# Fitting a nanobody to an Actinomycetes cyclase

An arginine on a helix of this Actinomycetes cyclase faces three charged nanobody residues at once: two aspartates and a lysine. Beside it lies a largely nonpolar surface, covered by the nanobody's binding loops, or CDRs.

Target sequence: MFALQIEHAVKDFDMWKAVFDRDPADRAGSGVVAYRIGRPVEDEKYIVVELDFERRDQAEAFLAKLRSSVWDSPDVAPALAGSPQTRVIELVR

Starting nanobody: QLQLVESGGGLVQAGGSMRLSCAASRNVTFDMMGWHRQAPGKQRELVAKIVRSDTDYADSVKGRFTISRDNTKNTVYLQMNSLKVEDTAVYYCAALSWFAGNTYWGQGTQVTVSS

All structures here are predicted, and every verdict on binding is computed from them rather than measured. Numbering is sequential along each chain, not by an antibody scheme. Each step alters the reference, the best nanobody so far.

## Step 1: Ala100Asp

In CDR3, Ala100 makes a backbone-to-backbone hydrogen bond with target Lys11. What does an acidic side chain do here?

Result: Predicted affinity increases greatly, and this becomes the reference. Asp100 keeps that bond, adds another to the backbone of target Asp12, and packs against Val10 and Lys11. A small polar residue may seat the loop more closely.

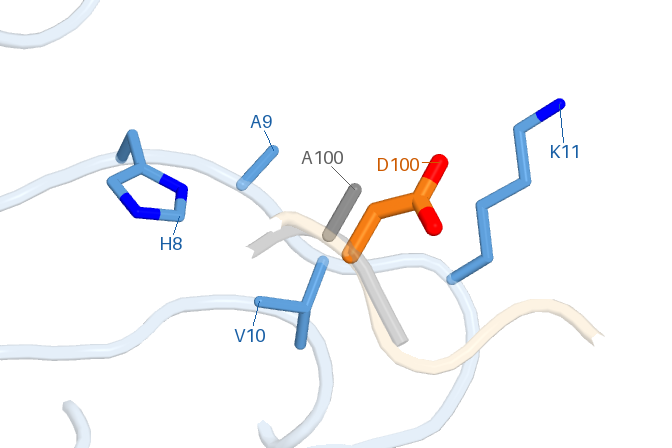
Ala100Asp, with the old side chain gray, the new one orange, and target His8, Ala9, Val10 and Lys11 blue. Only one of the repeated predictions is pictured each time, with dashes for its possible hydrogen bonds; a bond that most other predictions lack is treated as absent in the text.

## Step 2: Thr103Glu

Thr103 in CDR3 grazes target Met15. How does a longer, charged glutamate fare?

Result: Predicted affinity decreases sharply, so threonine stays. Glu103 rests against Met15, but binder Phe30 loses target Val70, and binder Asp100 loses its packing with Val10 and Lys11. The new contact seems to unsettle the wider fit.

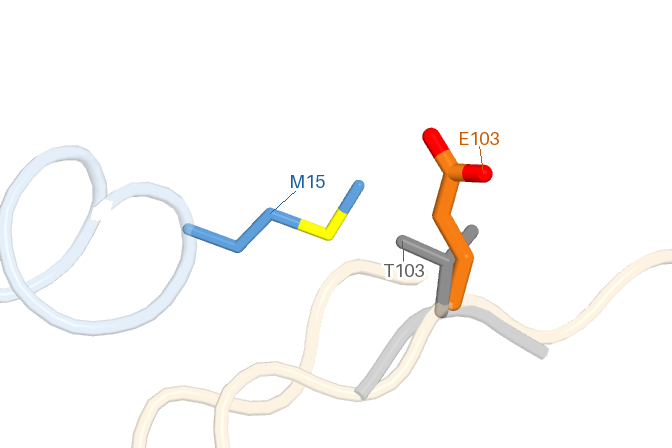
Thr103Glu beside target Met15.

## Step 3: Val51Ala

CDR2's Val51 lies against target Arg22 and Pro24. What happens when it shrinks?

Result: The variant is expected to be a much weaker binder and is dropped. It cannot be placed reliably on the target, perhaps because valine's bulk supports the loop.

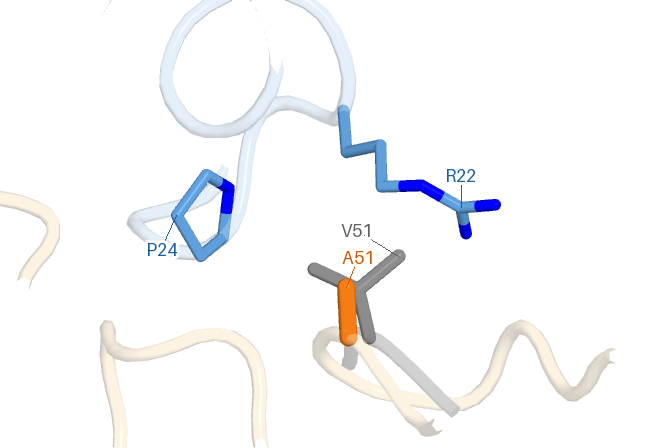
Val51Ala near target Arg22 and Pro24.

## Step 4: Arg52Ile

Arg52 in CDR2 forms a salt bridge with target Asp26, hydrogen-bonds to the Asp23 backbone and touches Pro24. What follows from a branched hydrocarbon here?

Result: Predicted affinity decreases greatly, and the reference stands. No dependable binding geometry emerges. Isoleucine gives up the polar contacts and may also restrict the loop's shape.

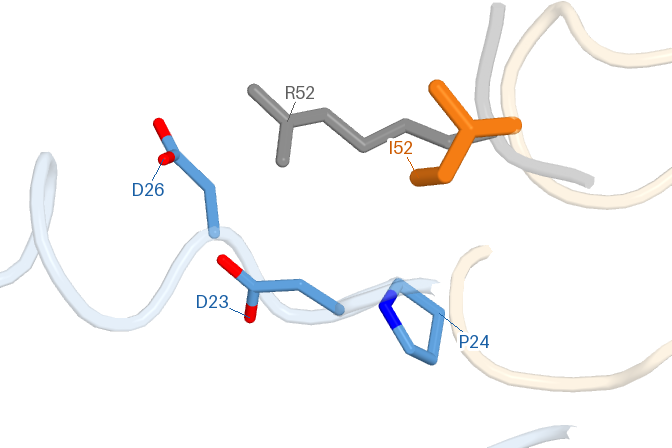
Arg52Ile with target Asp23, Pro24 and Asp26.

## Step 5: Asp56Thr

Asp56 in CDR2 pairs with the charge of target Arg22. How does neutral threonine compare?

Result: Predicted affinity decreases, so aspartate remains. Thr56 finds no lasting contact, and binder Asp100 slips from target Val10. The missing salt bridge is the likely cost.

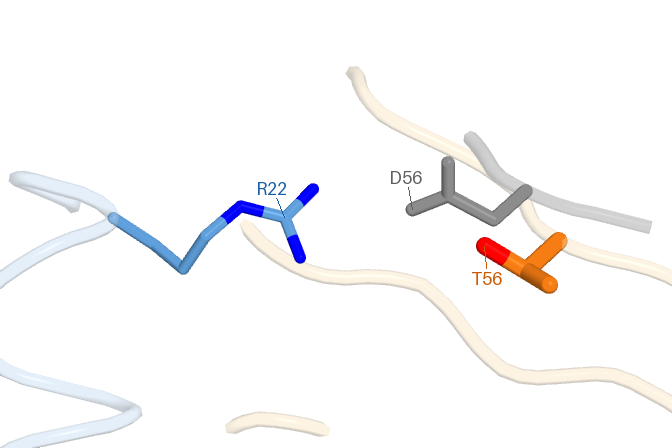
Asp56Thr beside target Arg22.

## Step 6: Asn102Gly

CDR3's Asn102 leans on target Lys11. What if its side chain is removed?

Result: This is expected to be a stronger binder and becomes the reference. Gly102 only brushes Lys11, and binder Asp100 loses target Val10, but binder Tyr104 gains a hydrogen bond to Lys11. Glycine may give the loop room to rearrange.

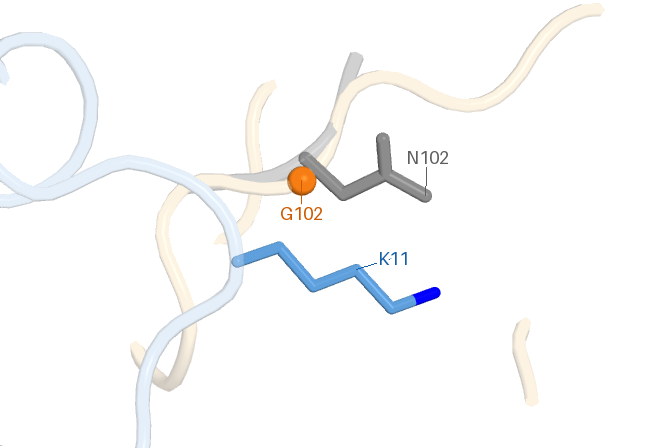
Asn102Gly next to target Lys11.

## Step 7: Asp100Asn

Binder Asp100 now packs against target Lys11 and bonds to its backbone. Does it matter if the acid becomes an amide?

Result: Predicted affinity is essentially unchanged, and aspartate stays. Asn100 keeps these contacts and adds a backbone bond to target Asp12. Binder Arg26 gains a salt bridge to target Asp75, and binder Phe99 reaches Val76. Shape and polarity apparently matter more here than charge.

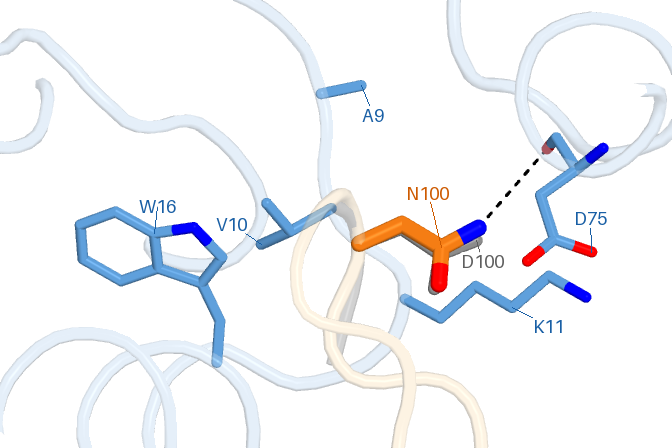
Asp100Asn with target Ala9, Val10, Lys11, Trp16 and Asp75.

## Step 8: Arg52Gly

Binder Arg52 still engages target Asp23, Pro24 and Asp26. What does glycine do in its place?

Result: Predicted affinity increases, and the substitution is carried forward. Gly52 merely skims Pro24, so contacts do not explain the gain. Glycine may permit a backbone shape that isoleucine resists.

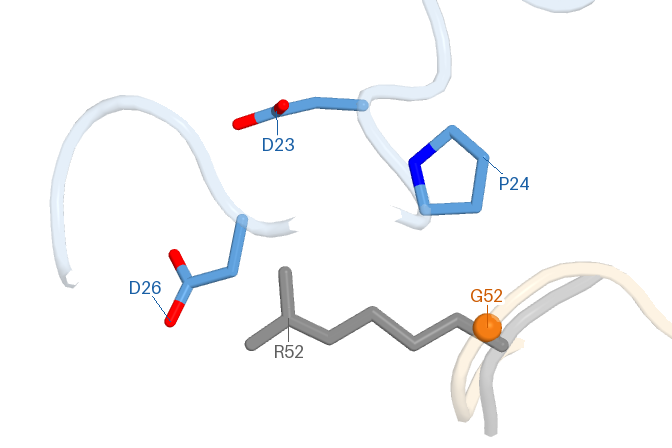
Arg52Gly near target Asp23, Pro24 and Asp26.

## Step 9: Val51Ile

Binder Val51 sits against target Arg22 and Pro24. What difference does one more carbon make?

Result: Predicted affinity holds about level, so valine remains. Ile51 keeps both partners and also reaches target Val19, suggesting that valine already supplies enough bulk.

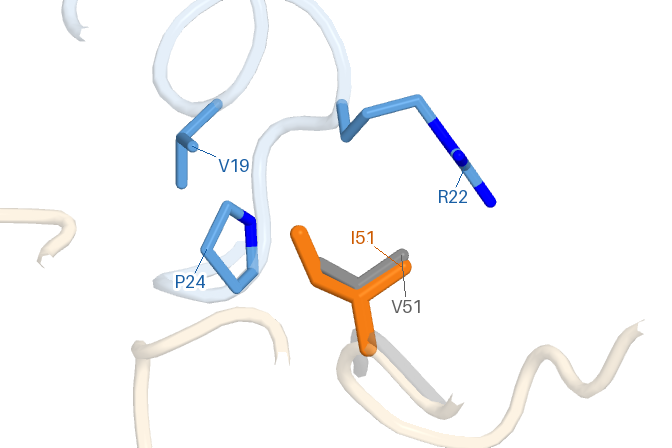
Val51Ile among target Val19, Arg22 and Pro24.

## Step 10: Gly101Leu

Gly101 in CDR3 lightly touches target Asp12, Met15 and Trp16. How does leucine suit these neighbours?

Result: The variant is expected to be a far weaker binder and is set aside. Its position on the target is uncertain; there is probably too little room for leucine.

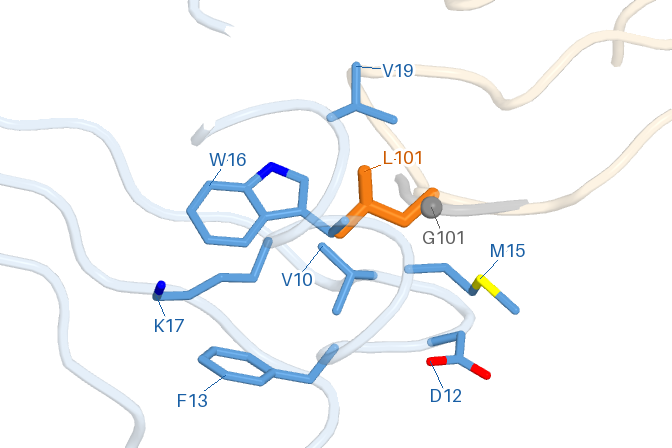
Gly101Leu laid onto the reference pose, near target Asp12, Met15 and Trp16.

## Step 11: Gly101Ser

The same glycine sits just within reach of target Asp12, Met15 and Trp16. What about small, polar serine?

Result: Predicted affinity decreases, and glycine stays. Ser101 hydrogen-bonds to the backbone of target Lys11 and Asp12 and packs against Met15 and Trp16. However, binder Trp98 and Tyr104 lose their hydrogen bonds to Trp16 and Lys11, respectively. Even a small side chain seems to displace the loop.

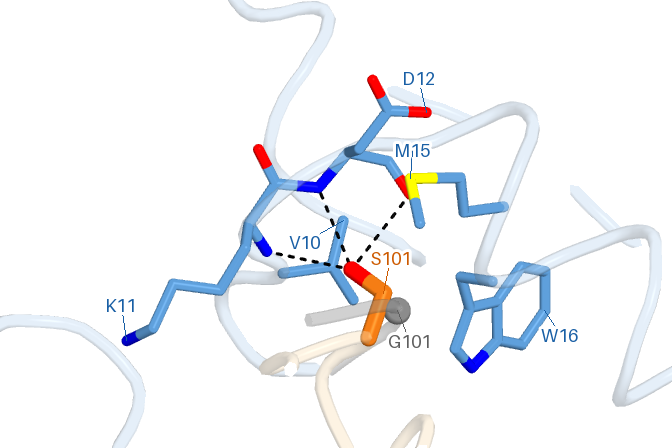
Gly101Ser with target Val10, Lys11, Asp12, Met15 and Trp16.

## Step 12: Thr29Gly

Thr29 in CDR1 has no consistent target partner. What comes of trimming it to glycine?

Result: Predicted affinity is about the same, and the reference stands. Gly29 has no steady partner either, so this side chain probably contributes little.

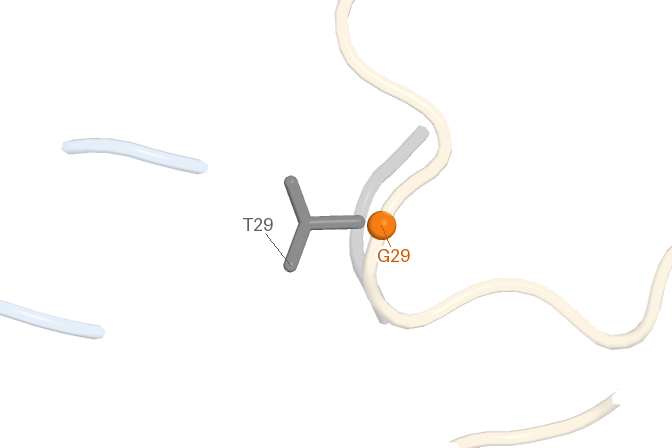
Thr29Gly, with no target residue close enough to draw.

## Step 13: Phe30Leu/Asp100Glu/Gly101Ala

CDR1's Phe30 nestles among target Pro24, Ala25, Lys65, Leu66, Ser69 and Val70. Binder Asp100 holds target Lys11, while Gly101 grazes Asp12, Met15 and Trp16. How do three conservative substitutions combine?

Result: Predicted affinity decreases steeply, and none is kept. The complex has no trustworthy arrangement. Crowding at 101 would fit the earlier steps, but the lost ring or longer acid could also contribute.

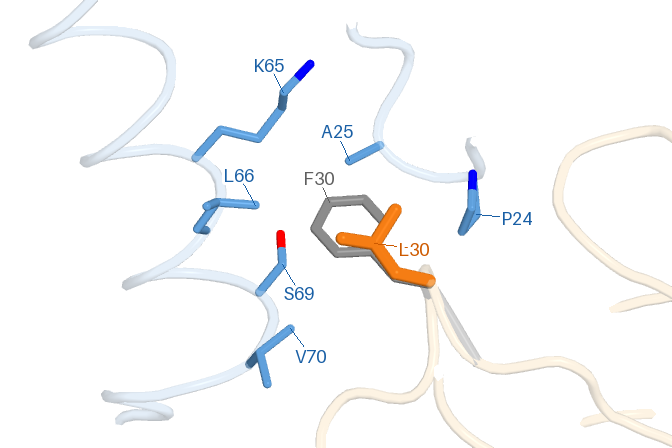
Phe30Leu laid onto the reference pose, among target Pro24, Ala25, Lys65, Leu66, Ser69 and Val70.

## Step 14: Asp54Glu/Trp98Leu/Tyr104Trp

CDR2's Asp54 forms a salt bridge with target Arg22. In CDR3, Trp98 covers target Val19, Pro24, Leu66 and Val70 and bonds through its backbone to Trp16, while Tyr104 hydrogen-bonds to Lys11. What happens when all three change size?

Result: This is expected to be a weaker binder and is not kept. Glu54 retains the bridge, and Trp104 loses the hydrogen bond. Leu98 keeps most contacts but trades target Leu66 for Phe20. Losing the aromatic surface at 98 may hurt, though no substitution is isolated.

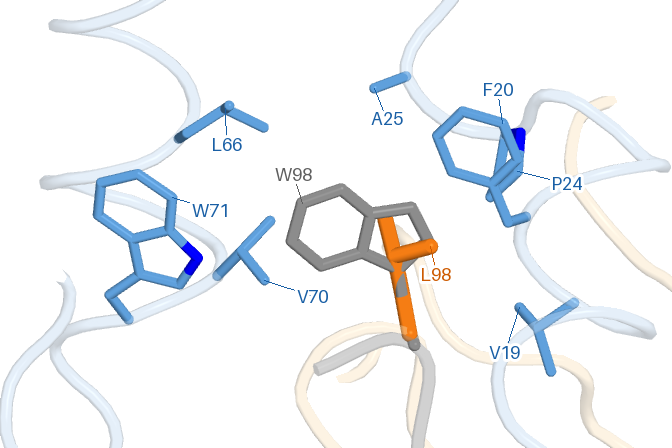
Trp98Leu near target Val19, Phe20, Pro24, Leu66 and Val70.

## Step 15: Gly52Phe

Binder Gly52 makes only glancing contact with target Pro24. What does an aromatic ring do there?

Result: Predicted affinity decreases greatly, so glycine remains. Phe52 hardly engages Pro24, and binder Val51 loses its hold on that proline. As with isoleucine, hydrophobic bulk may distort CDR2.

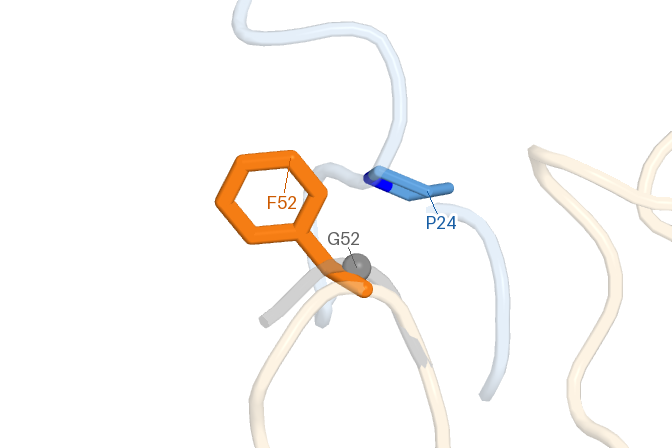
Gly52Phe beside target Pro24.

## Step 16: Phe99Tyr

CDR3's Phe99 lies among target His8, Val70, Trp71 and Pro84. Does adding a hydroxyl matter?

Result: Predicted affinity scarcely changes, and the reference stands. Tyr99 touches the same residues, suggesting that the shared ring does the work.

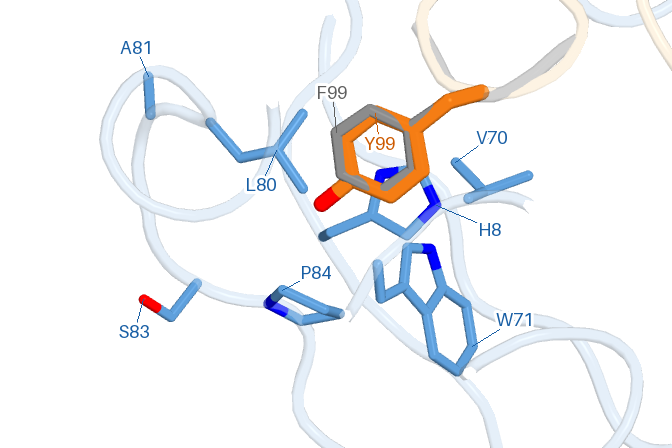
Phe99Tyr among target His8, Val70, Trp71 and Pro84.

## Step 17: Asp54Ile/Leu96Ile/Tyr104His

Binder Asp54 pairs with target Arg22, CDR3's Leu96 rests on target Met15 and Val19, and binder Tyr104 bonds to Lys11. How does this combination fare?

Result: Predicted affinity decreases, and all three are dropped. Ile96 keeps its partners, but Ile54 only brushes Arg22 and His104 has no stable contact. Binder Asn27 also loses target Ser69. The lost salt bridge is a plausible cause, though the effects cannot be separated.

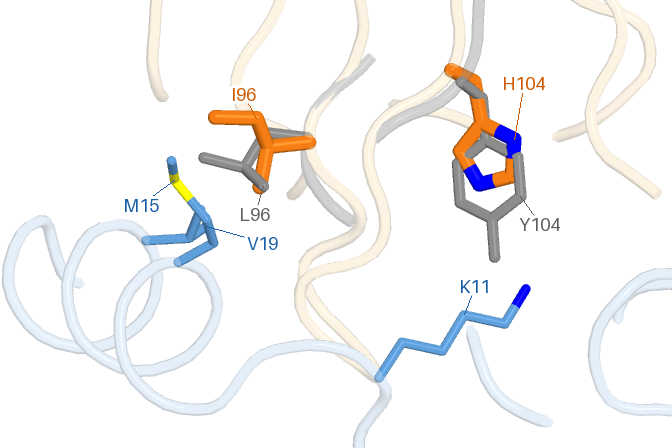
Leu96Ile/Tyr104His with target Lys11, Met15 and Val19.

## Step 18: Trp98Phe/Phe99Tyr/Tyr104Trp

Binder Trp98 and Phe99 cover the nonpolar surface around target Val70, and binder Tyr104 bonds to target Lys11. What if each becomes a different aromatic residue?

Result: The variant is expected to be a stronger binder and becomes the reference. Phe98 preserves tryptophan's contacts, Tyr99 additionally reaches target Val76 and Leu80, and binder Asp100 regains Val10. Trp104 only skims Lys11. A smaller ring at 98 may let its neighbour settle deeper, but the gain belongs to the set.

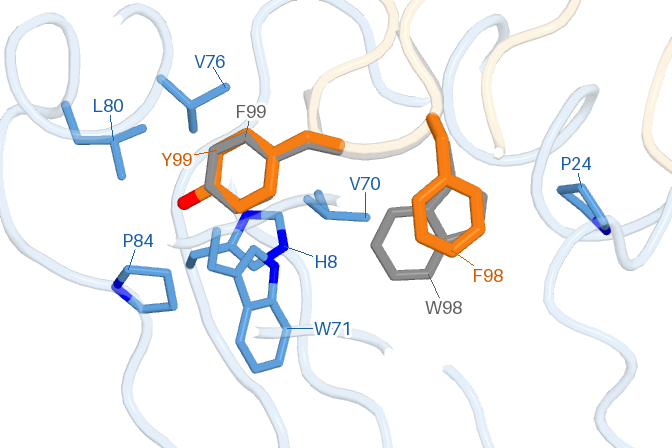
Trp98Phe/Phe99Tyr with target His8, Pro24, Val70, Trp71, Val76, Leu80 and Pro84.

## Step 19: Trp104Tyr

Binder Trp104 has little contact with target Lys11. What does returning to tyrosine do?

Result: Predicted affinity stays about level, so tryptophan remains. Tyr104 restores the hydrogen bond to Lys11, which apparently adds little. The preceding gain therefore probably arises from Phe98, alone or together with Tyr99.

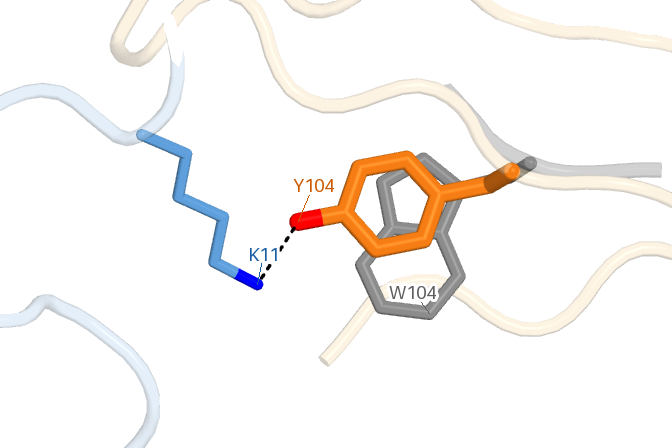
Trp104Tyr beside target Lys11.

## What this target wants

The best design comes from step 18 and carries Arg52Gly/Trp98Phe/Phe99Tyr/Ala100Asp/Asn102Gly/Tyr104Trp. It is expected to be a much stronger binder than the start, and its interface is confidently predicted.

Final nanobody: QLQLVESGGGLVQAGGSMRLSCAASRNVTFDMMGWHRQAPGKQRELVAKIVGSDTDYADSVKGRFTISRDNTKNTVYLQMNSLKVEDTAVYYCAALSFYDGGTWWGQGTQVTVSS

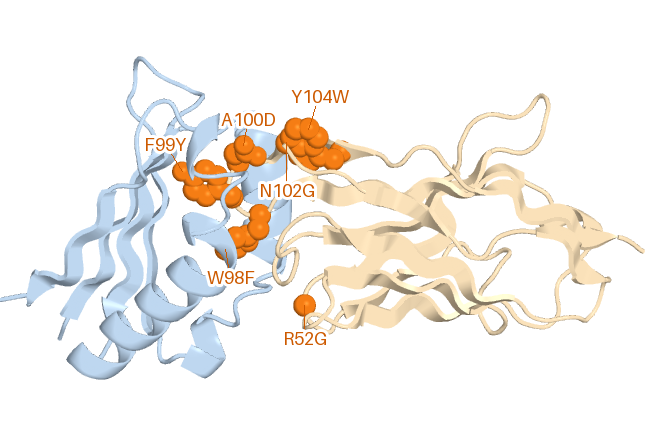
The final complex, with the target pale blue, the binder pale orange, and side chains that differ from the start as orange spheres.

The predictions favor aromatic rings on the surface around target Val70: Phe30, Phe98, and tyrosine or phenylalanine at binder position 99. Binder Leu96 covers target Met15 and Val19, while valine or isoleucine at 51 meets target Arg22 and Pro24.

They also favor acids at binder positions 54 and 56, facing target Arg22, and aspartate or asparagine at 100, where the backbone pairs with target Lys11 and Asp12. Glycine is preferred at binder positions 52, 101 and 102, probably for space or backbone freedom, while 29 and 104 tolerate some variation.

The changes to avoid in the binder, by these predictions, are hydrophobic bulk at 52, a side chain at 101, alanine at 51, glutamate at 103, and removal of the acids that meet the target's arginine.